# Reading a Nanobody Interface on a Dabb Family Protein

The target is a Dabb family protein from Betaproteobacteria, and the sequence shown may be one domain of it. The binder is a nanobody, a single antibody domain that reaches its target mainly through three loops, CDR1, CDR2 and CDR3. Nothing here was measured in a laboratory: the structures and the effects on binding are all computed predictions.

Target sequence: MAIKHIVLVKFNGEASEGKIAELSKAFAELQFKIKGITAFEAGVNESPEGLNRGLTHAFVMSFVDGAARDAYLPHEQHQAFVSNLKPYLDDVLVVDYSL

Starting nanobody: QVQLQESGGGLVQAGGSLTLSCAVSGLDFSLYDMGWFRQAPGKEREFVAAITWNGRSTYYTDSVKGRFTISRDNAKNTVFLQMNSLKPEDTAVYYCAADNGDLGYNRYYPEGIDYWGQGTQVTVSS

Predicted structure:
Amino acid sequence: MAIKHIVLVKFNGEASEGKIAELSKAFAELQFKIKGITAFEAGVNESPEGLNRGLTHAFVMSFVDGAARDAYLPHEQHQAFVSNLKPYLDDVLVVDYSL
Amino acid sequence: QVQLQESGGGLVQAGGSLTLSCAVSGLDFSLYDMGWFRQAPGKEREFVAAITWNGRSTYYTDSVKGRFTISRDNAKNTVFLQMNSLKPEDTAVYYCAADNGDLGYNRYYPEGIDYWGQGTQVTVSS
């Protein structure tokens, strides 16, 4: 079963527009460094409903199956990315589901 | 040099309470997920509780839900475990853990956790 991994974030005041672009690019580039990632997309919240709970940016990563997602989470390239991302985050919400 | 120092363990009767503390130095505490694990004699180290770096999410193993509360004070670089309604099966060495990655995931894979404390003994007598 393919997996969607959805990451919603709120960046803090240390995150410039340039830093956000840099981090977004680094997140996208994980698909070329870690096996089993089949797609990546990202965007800024544009919902007019105001139900985003302060989360402003979405990142969606697709995996070929649950094993690929499970291998991704502890992968050293992913962990290094998380370490670079955390200083710029105020909040994060993650949802995974199978297709 | 990273140090995680647990305190607050001891002997307590069943139904009693203890508060464990873990003082952390040598890292930027506000960037680390923090957690508690425990190991009873002859058993594997098991997850007890975790709290995210920003304090917004907490996790508990099923056997402690409603009885234990994890919290953190980023100004004091300290994580706490309030243990209420203690049972003899809670007897174990309790370890503080710090992870710069994702402790929400690494609670299942302790080998990936960055730093561990030395442990503090909790003994619950019946």

Residues are numbered sequentially along each chain, not by an antibody scheme. The site combines several surfaces of the target. Its helices supply Asp70, Leu73, His78, Gln79, Val82, Ser83, Lys86 and Pro87, its strands supply Lys10, Asp90, Asp91 and Val92, and its loops supply Pro74 and Leu89. It therefore offers greasy patches, a lysine and a pair of acids. The starting nanobody has no reliable modelled pose, so its own contacts cannot be read. It serves as the first template, and each design is compared with the template of the moment.

## CDR1

Q: The first design carries Leu31Phe + Asp33Glu, both in CDR1. With no dependable pose, the old contacts are unknown. One substitution brings in an aromatic ring, and the other keeps the negative charge on a longer side chain. What happens to binding?

A: Predicted binding is reduced, and the template stays as it was. The new design has no reliable pose either, so the contacts offer no explanation.

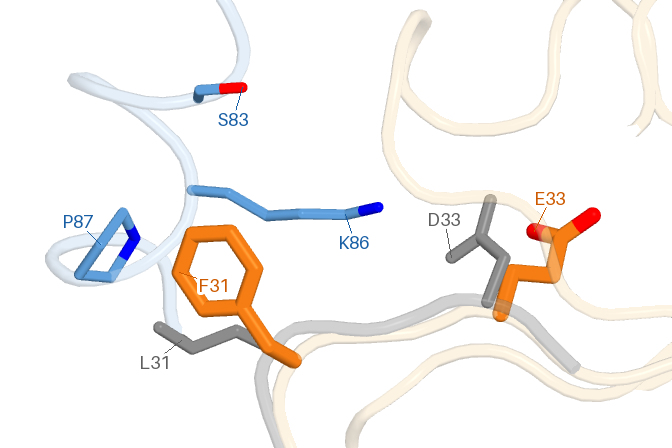
Leu31Phe and Asp33Glu near the target's Ser83, Lys86 and Pro87, with the old side chains in gray, the new in orange and the target residues in blue. These views use one predicted model apiece and draw its polar contacts as dashes; the description keeps to bonds found in a majority of the models.

## CDR2 and the Acidic Pair

Q: The next design joins Arg56Lys in CDR2 to Asp102Asn in CDR3. The first swaps one positive side chain for another, and the second removes a negative charge. The old contacts are again unreadable. Does the pair help?

A: Predicted binding is improved, and this design becomes the template. A usable pose now appears: Lys56 forms a salt bridge with the target's Asp90 and lies against Asp91, while Asn102 has no lasting contact. A positive side chain plausibly suits these acids, but Arg56 was positive too, so the gain cannot be assigned to either substitution.

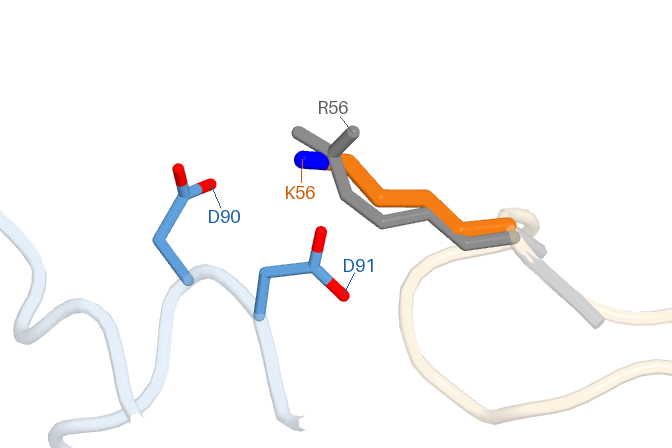
Arg56Lys beside the target's Asp90 and Asp91.

Q: Now take Trp53Gln + Lys56Tyr, both in CDR2. In the template, Trp53 packs against the target's Lys86, Leu89 and Val92, and Lys56 holds the contacts with Asp90 and Asp91 just described. What do a polar side chain and an uncharged ring do in their places?

A: Predicted binding is strongly reduced, so the template is kept. No reliable pose remains to show new contacts. A likely reason is that Gln53 offers less greasy surface and Tyr56 has no charge to pair with Asp90, though the two effects are not separated.

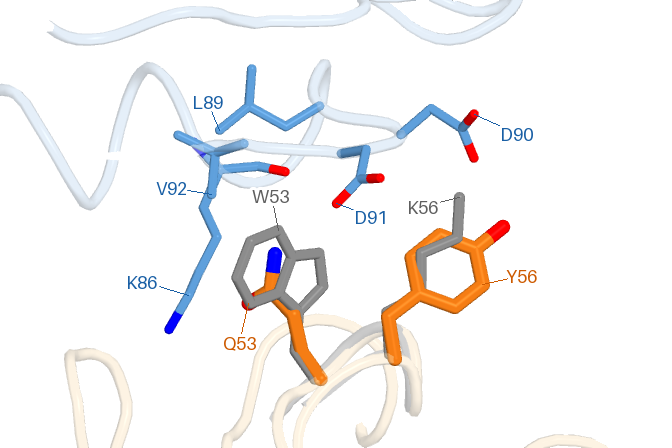
Trp53Gln and Lys56Tyr, laid onto the earlier design's pose, near the target's Lys86, Leu89, Asp90, Asp91 and Val92.

## Where CDR1 Meets CDR2

Q: Leu31Tyr + Trp53Phe changes one residue in each loop. Leu31 packs on the target's Pro87, and its backbone hydrogen-bonds to Lys86. Trp53 covers Lys86, Leu89 and Val92. Can other aromatic residues do these jobs?

A: The template survives, because predicted binding is strongly reduced. The pose is no longer dependable. Phe53 is aromatic but smaller than tryptophan, which may leave the patch less well covered; the part played by Tyr31 remains unknown.

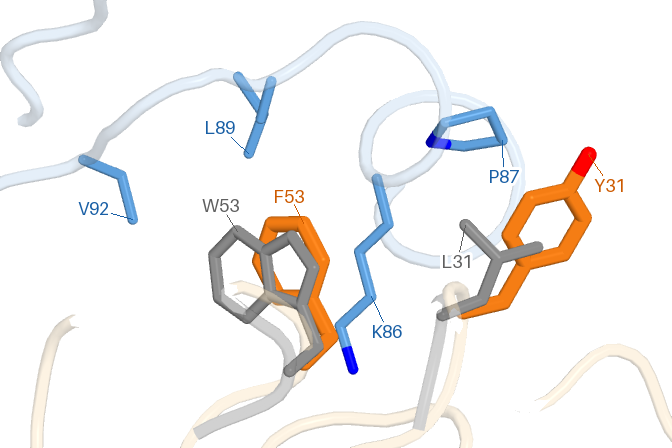
Leu31Tyr and Trp53Phe near the target's Lys86, Pro87, Leu89 and Val92.

Q: Asp33Trp + Asn54His also spans both loops. Asp33 makes a salt bridge with the target's Lys86, and the side chain of Asn54 hydrogen-bonds to the backbone of Asp90. What follows when both are replaced?

A: Predicted binding is strongly reduced and the template does not change. Again there is no trustworthy pose. Tryptophan carries no charge to answer Lys86, a probable part of the loss, but His54 could contribute as well.

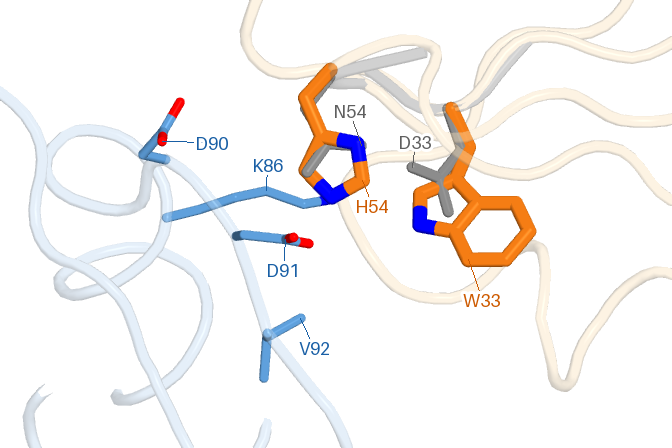
Asp33Trp and Asn54His, laid onto the earlier design's pose, near the target's Lys86, Asp90, Asp91 and Val92.

## CDR3 over the Helix

Q: Gly101Arg + Asn106Met moves the focus to CDR3. The backbone of Gly101 hydrogen-bonds to the target's Lys86, and Asn106 has no lasting contact. What might a long, charged side chain and a greasy one add?

A: Predicted binding is improved, giving a new template. Arg101 hydrogen-bonds to and packs on Gln79, while Met106 still touches nothing steadily. The pose also shifts: Asn54 gains a hydrogen bond to Asp91, and the backbones of Asp99 and Asn102 now bond to Lys86 where that of Asn100 no longer does. Arg101 probably helps by reaching a polar partner that glycine, lacking a side chain, could not, but the shift and the second substitution blur the credit.

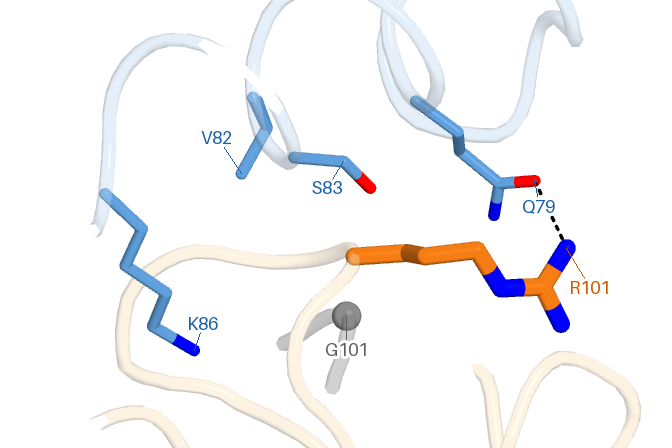
Gly101Arg near the target's Gln79, Val82, Ser83 and Lys86.

Q: In Trp53Lys + Leu103Trp, a ring leaves CDR2 and another enters CDR3. Trp53 packs on the target's Lys86, Leu89 and Val92 and hydrogen-bonds to the backbone of Leu89. Leu103 packs on Val82, Lys86 and Leu89. Is the exchange an even one?

A: It is not: predicted binding is strongly reduced, and the template stands. No reliable pose is left. Lys53 would bring positive charge towards Lys86, a likely source of repulsion, though the bulkier Trp103 may also be at fault.

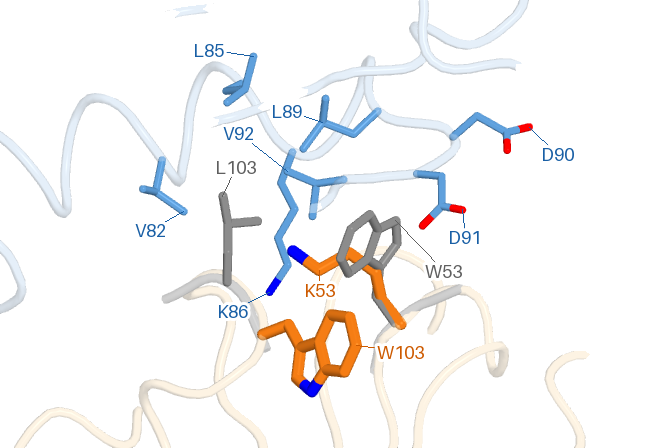
Trp53Lys and Leu103Trp, laid onto the earlier design's pose, near the target's Val82, Leu85, Lys86, Leu89, Asp90, Asp91 and Val92.

## CDR1 against Lys86 and Pro87

Q: Leu31Val + Asp33Asn makes two modest changes in CDR1. Leu31 packs on the target's Pro87, and Asp33 is salt-bridged to Lys86. How much do a slightly smaller greasy residue and a neutral relative of aspartate matter?

A: Predicted binding is reduced, and the template is retained. Val31 packs on both Lys86 and Pro87, with a backbone hydrogen bond to Lys86, but Asn33 has only a faint contact with that lysine. Elsewhere, the backbone of Asn100 gains a bond to Lys86, Asn54 loses its bond to Asp91, and Leu103 no longer packs on Leu89. The missing charge at position 33 is the likelier weakness, since Val31 keeps good contacts.

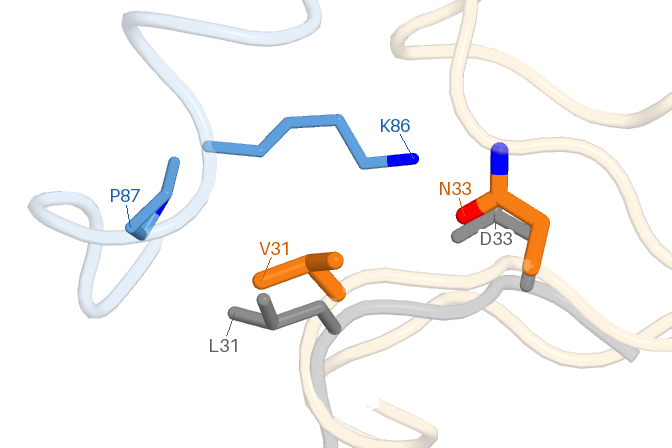
Leu31Val and Asp33Asn near the target's Lys86 and Pro87.

## The Two Ends of CDR3

Q: Asn100Gly + Gly112Glu removes a side chain at one point in CDR3 and adds one at another. Asn100 only grazes the target's Val82, Ser83 and Lys86, and Gly112 has no steady contact. What is the net effect?

A: Predicted binding is improved, so the template moves on. Gly100 still grazes Ser83 and Lys86, while Glu112 packs on Pro74 and hydrogen-bonds to Gln79. Two contacts disappear, Asn54 with Asp91 and Tyr109 with Leu73. The new side chain at 112 may outweigh them, but the pair was tested only together.

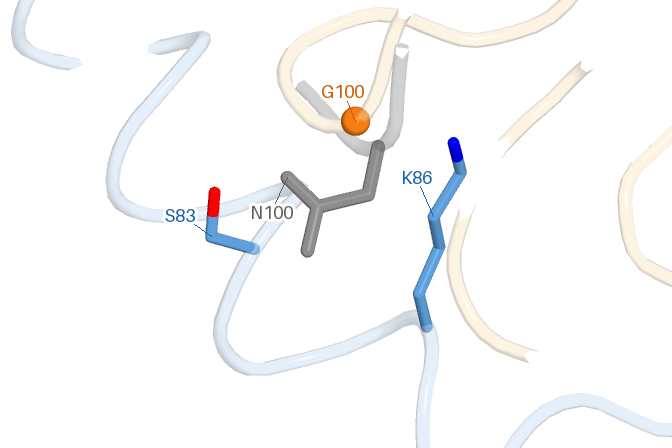
Asn100Gly near the target's Ser83 and Lys86.

Q: Lys56Arg + Glu112Tyr returns to CDR2 while changing CDR3 again. Lys56 is salt-bridged to the target's Asp90 and packs on Asp91. Glu112 packs on Pro74 and bonds to Gln79. Do arginine and tyrosine serve better?

A: Predicted binding is reduced, leaving the template in place. Yet Arg56 makes salt bridges with both Asp90 and Asp91, packs on Asp91 and bonds to the backbone of Asp90, at the price of sitting near the like-charged Lys10. Tyr112 keeps Pro74 but loses Gln79. That lost polar contact may matter, though the contacts alone do not settle the result.

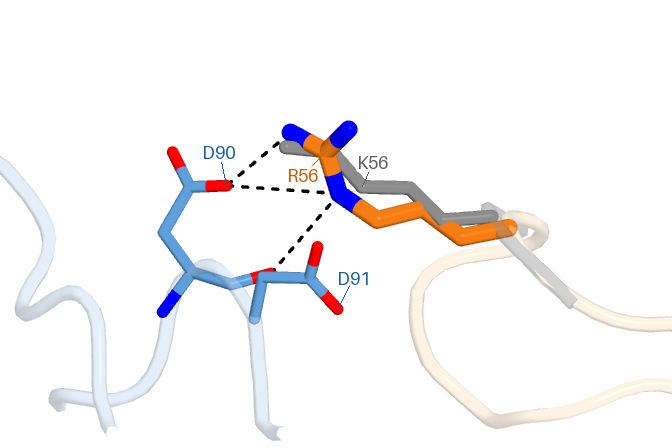
Lys56Arg beside the target's Asp90 and Asp91.

## CDR1 and CDR3 Together

Q: Asp33Gly + Tyr105Arg strips a charge from CDR1 and puts one into CDR3. Asp33 holds the target's Lys86 by a salt bridge, and Tyr105 packs on Leu73 and His78. Can the interface absorb both changes?

A: Predicted binding is strongly reduced, and the template remains. The pose becomes unreliable. Glycine cannot pair with Lys86, and a charged Arg105 is probably a poor match for greasy Leu73; either could drive the loss.

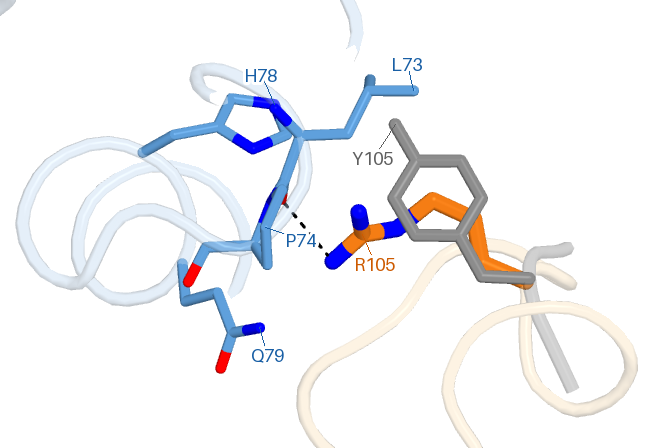
Tyr105Arg near the target's Leu73, Pro74, His78 and Gln79.

Q: Asp33Trp + Arg101Ser touches the same two loops. Asp33 has its salt bridge with the target's Lys86, and Arg101 bonds to and packs on Gln79. What becomes of binding with a neutral ring and a short polar side chain?

A: Once more the template is kept, with predicted binding strongly reduced and no dependable pose. The loss of charge at 33 is a reasonable suspect, as is the shorter reach of Ser101.

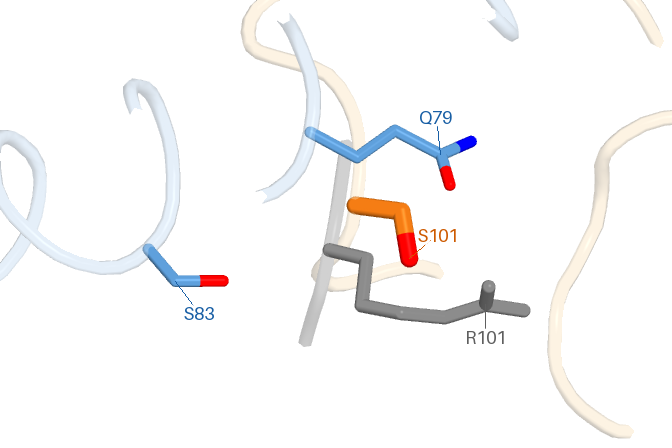
Arg101Ser near the target's Gln79 and Ser83.

Q: Leu31Gln + Leu103Ile is gentler. Leu31 packs on the target's Pro87 with a backbone bond to Lys86, and Leu103 packs on Val82, Lys86 and Leu89. Do a polar residue and a differently branched greasy one fit as well?

A: Predicted binding is reduced, and the template holds. Gln31 keeps both of the contacts leucine had, whereas Ile103 keeps Val82 and Lys86 but loses Leu89. The smaller greasy contact at 103 may explain the drop, although Gln31 is not cleared.

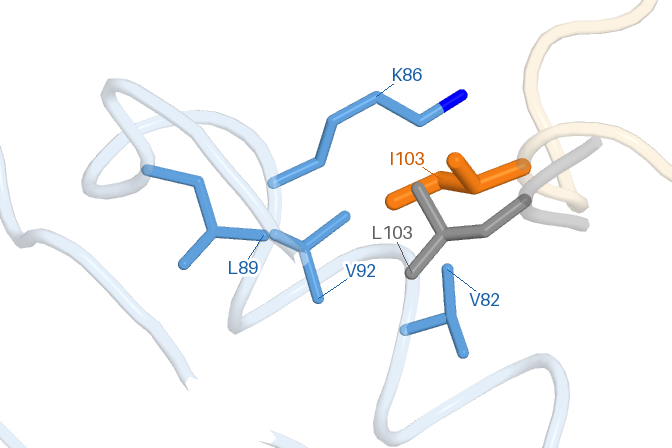
Leu103Ile near the target's Val82, Lys86, Leu89 and Val92.

## CDR2 and CDR3 Together

Q: Trp53Tyr + Asn102Ser keeps a ring in CDR2 and a polar residue in CDR3. Trp53 packs on the target's Lys86, Leu89 and Val92. Asn102 bonds to Gln79, and its backbone bonds to Lys86. Are these close relatives close enough?

A: Predicted binding is strongly reduced, so the template persists. Tyr53 retains only a hydrogen bond to the backbone of Leu89, and Ser102 only the backbone bond to Lys86. Tyr109 regains packing on Leu73, evidently without making up the difference. The lost greasy packing at 53 is a likely cause, with the missing Gln79 bond a possible second.

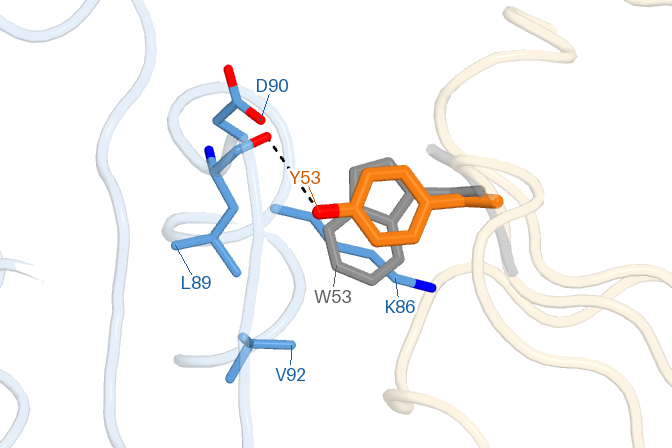
Trp53Tyr near the target's Lys86, Leu89, Asp90 and Val92.

Q: Lys56Arg + Glu112Thr revisits two positions. Lys56 pairs with the target's Asp90 and packs on Asp91, while Glu112 packs on Pro74 and bonds to Gln79. Arginine at 56 has been seen before, alongside Tyr112. What does threonine change?

A: Predicted binding is improved, and this design is the new template. Arg56 makes the same contacts as it did beside Tyr112. Thr112 packs on Pro74 without the Gln79 bond, and Tyr109 packs on Leu73 again. As the two Arg56 designs differ only at 112, threonine is predicted to be better there than tyrosine; its smaller size may be why.

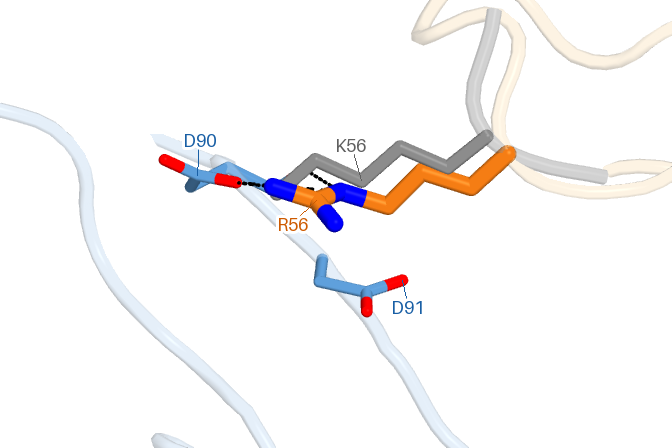
Lys56Arg beside the target's Asp90 and Asp91.

Q: Asp33Glu + Thr112Tyr tests a longer acid and a larger ring. Asp33 is salt-bridged to the target's Lys86, and Thr112 packs on Pro74. Does keeping the charge at 33 suffice?

A: Predicted binding is strongly reduced, and the template is unchanged. Glu33 finds no lasting contact, while Tyr112 still packs on Pro74. The backbone of Gly100 gains a bond to Lys86, but that of Asp99 loses one, Leu103 leaves Leu89, and Arg56 moves away from Lys10. The longer acid seems not to fit the place of aspartate, though Tyr112 may add to the loss.

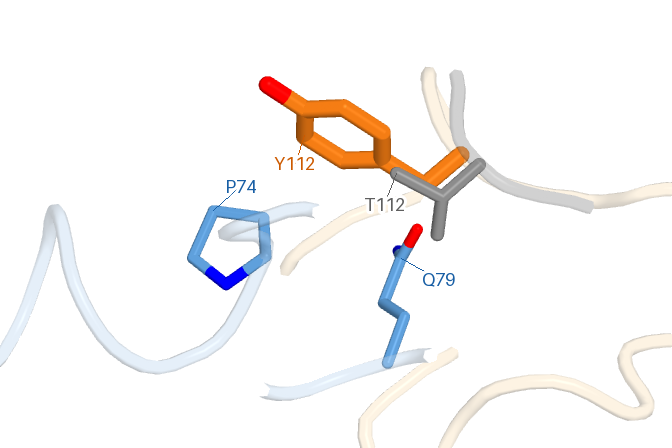
Thr112Tyr near the target's Pro74 and Gln79.

## The Whole Interface

The best design overall is the one that introduced Arg56 with Thr112. Its predicted binding is strongly improved over the starting nanobody, and its modelled interface deserves moderate confidence. Position 56 has returned to its original arginine, so the lasting differences all lie in CDR3: Gly100, Arg101, Asn102, Met106 and Thr112.

Final nanobody: QVQLQESGGGLVQAGGSLTLSCAVSGLDFSLYDMGWFRQAPGKEREFVAAITWNGRSTYYTDSVKGRFTISRDNAKNTVFLQMNSLKPEDTAVYYCAADGRNLGYMRYYPETIDYWGQGTQVTVSS

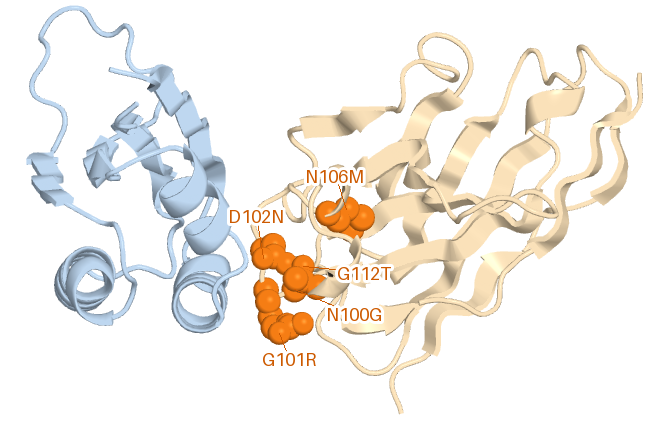
The whole final complex, with the target in pale blue, the binder in pale orange and the side chains that differ from the start as orange spheres.

## What This Target Wants from a Binder

The predictions favor a binder that answers Lys86 with a short acid. Asp33 does this, and every design that replaced it with Glu, Trp, Asn or Gly fell back, though always alongside a second substitution. Next to it, the patch of Lys86, Leu89 and Val92 favors a large aromatic residue: Gln, Phe, Lys and Tyr at 53 all came with strong predicted losses, again in pairs.

Asp90 and Asp91 call for a positive side chain at 56. Both Lys and Arg appear in improved designs, so the choice between them is open, while uncharged Tyr came with a strong loss. Asn54 supports this corner, and its one replacement, His, was also in a failing pair.

In CDR3, Leu103 suits the greasy surface of Val82 and Leu89, and Tyr105 suits Leu73 and His78. Gln79 favors polar partners, supplied by Arg101 and Asn102. At 112, near Pro74, a compact Thr is favored over Tyr, the clearest comparison here. Leu31 is a safe choice, but Val and Gln keep similar contacts, so the case for it is weaker. Met106 touches nothing steadily, and its value is unknown.

What to avoid, on these predictions, is losing the acid at 33, shrinking or charging the ring at 53, removing the positive charge at 56, or placing a charge at 105.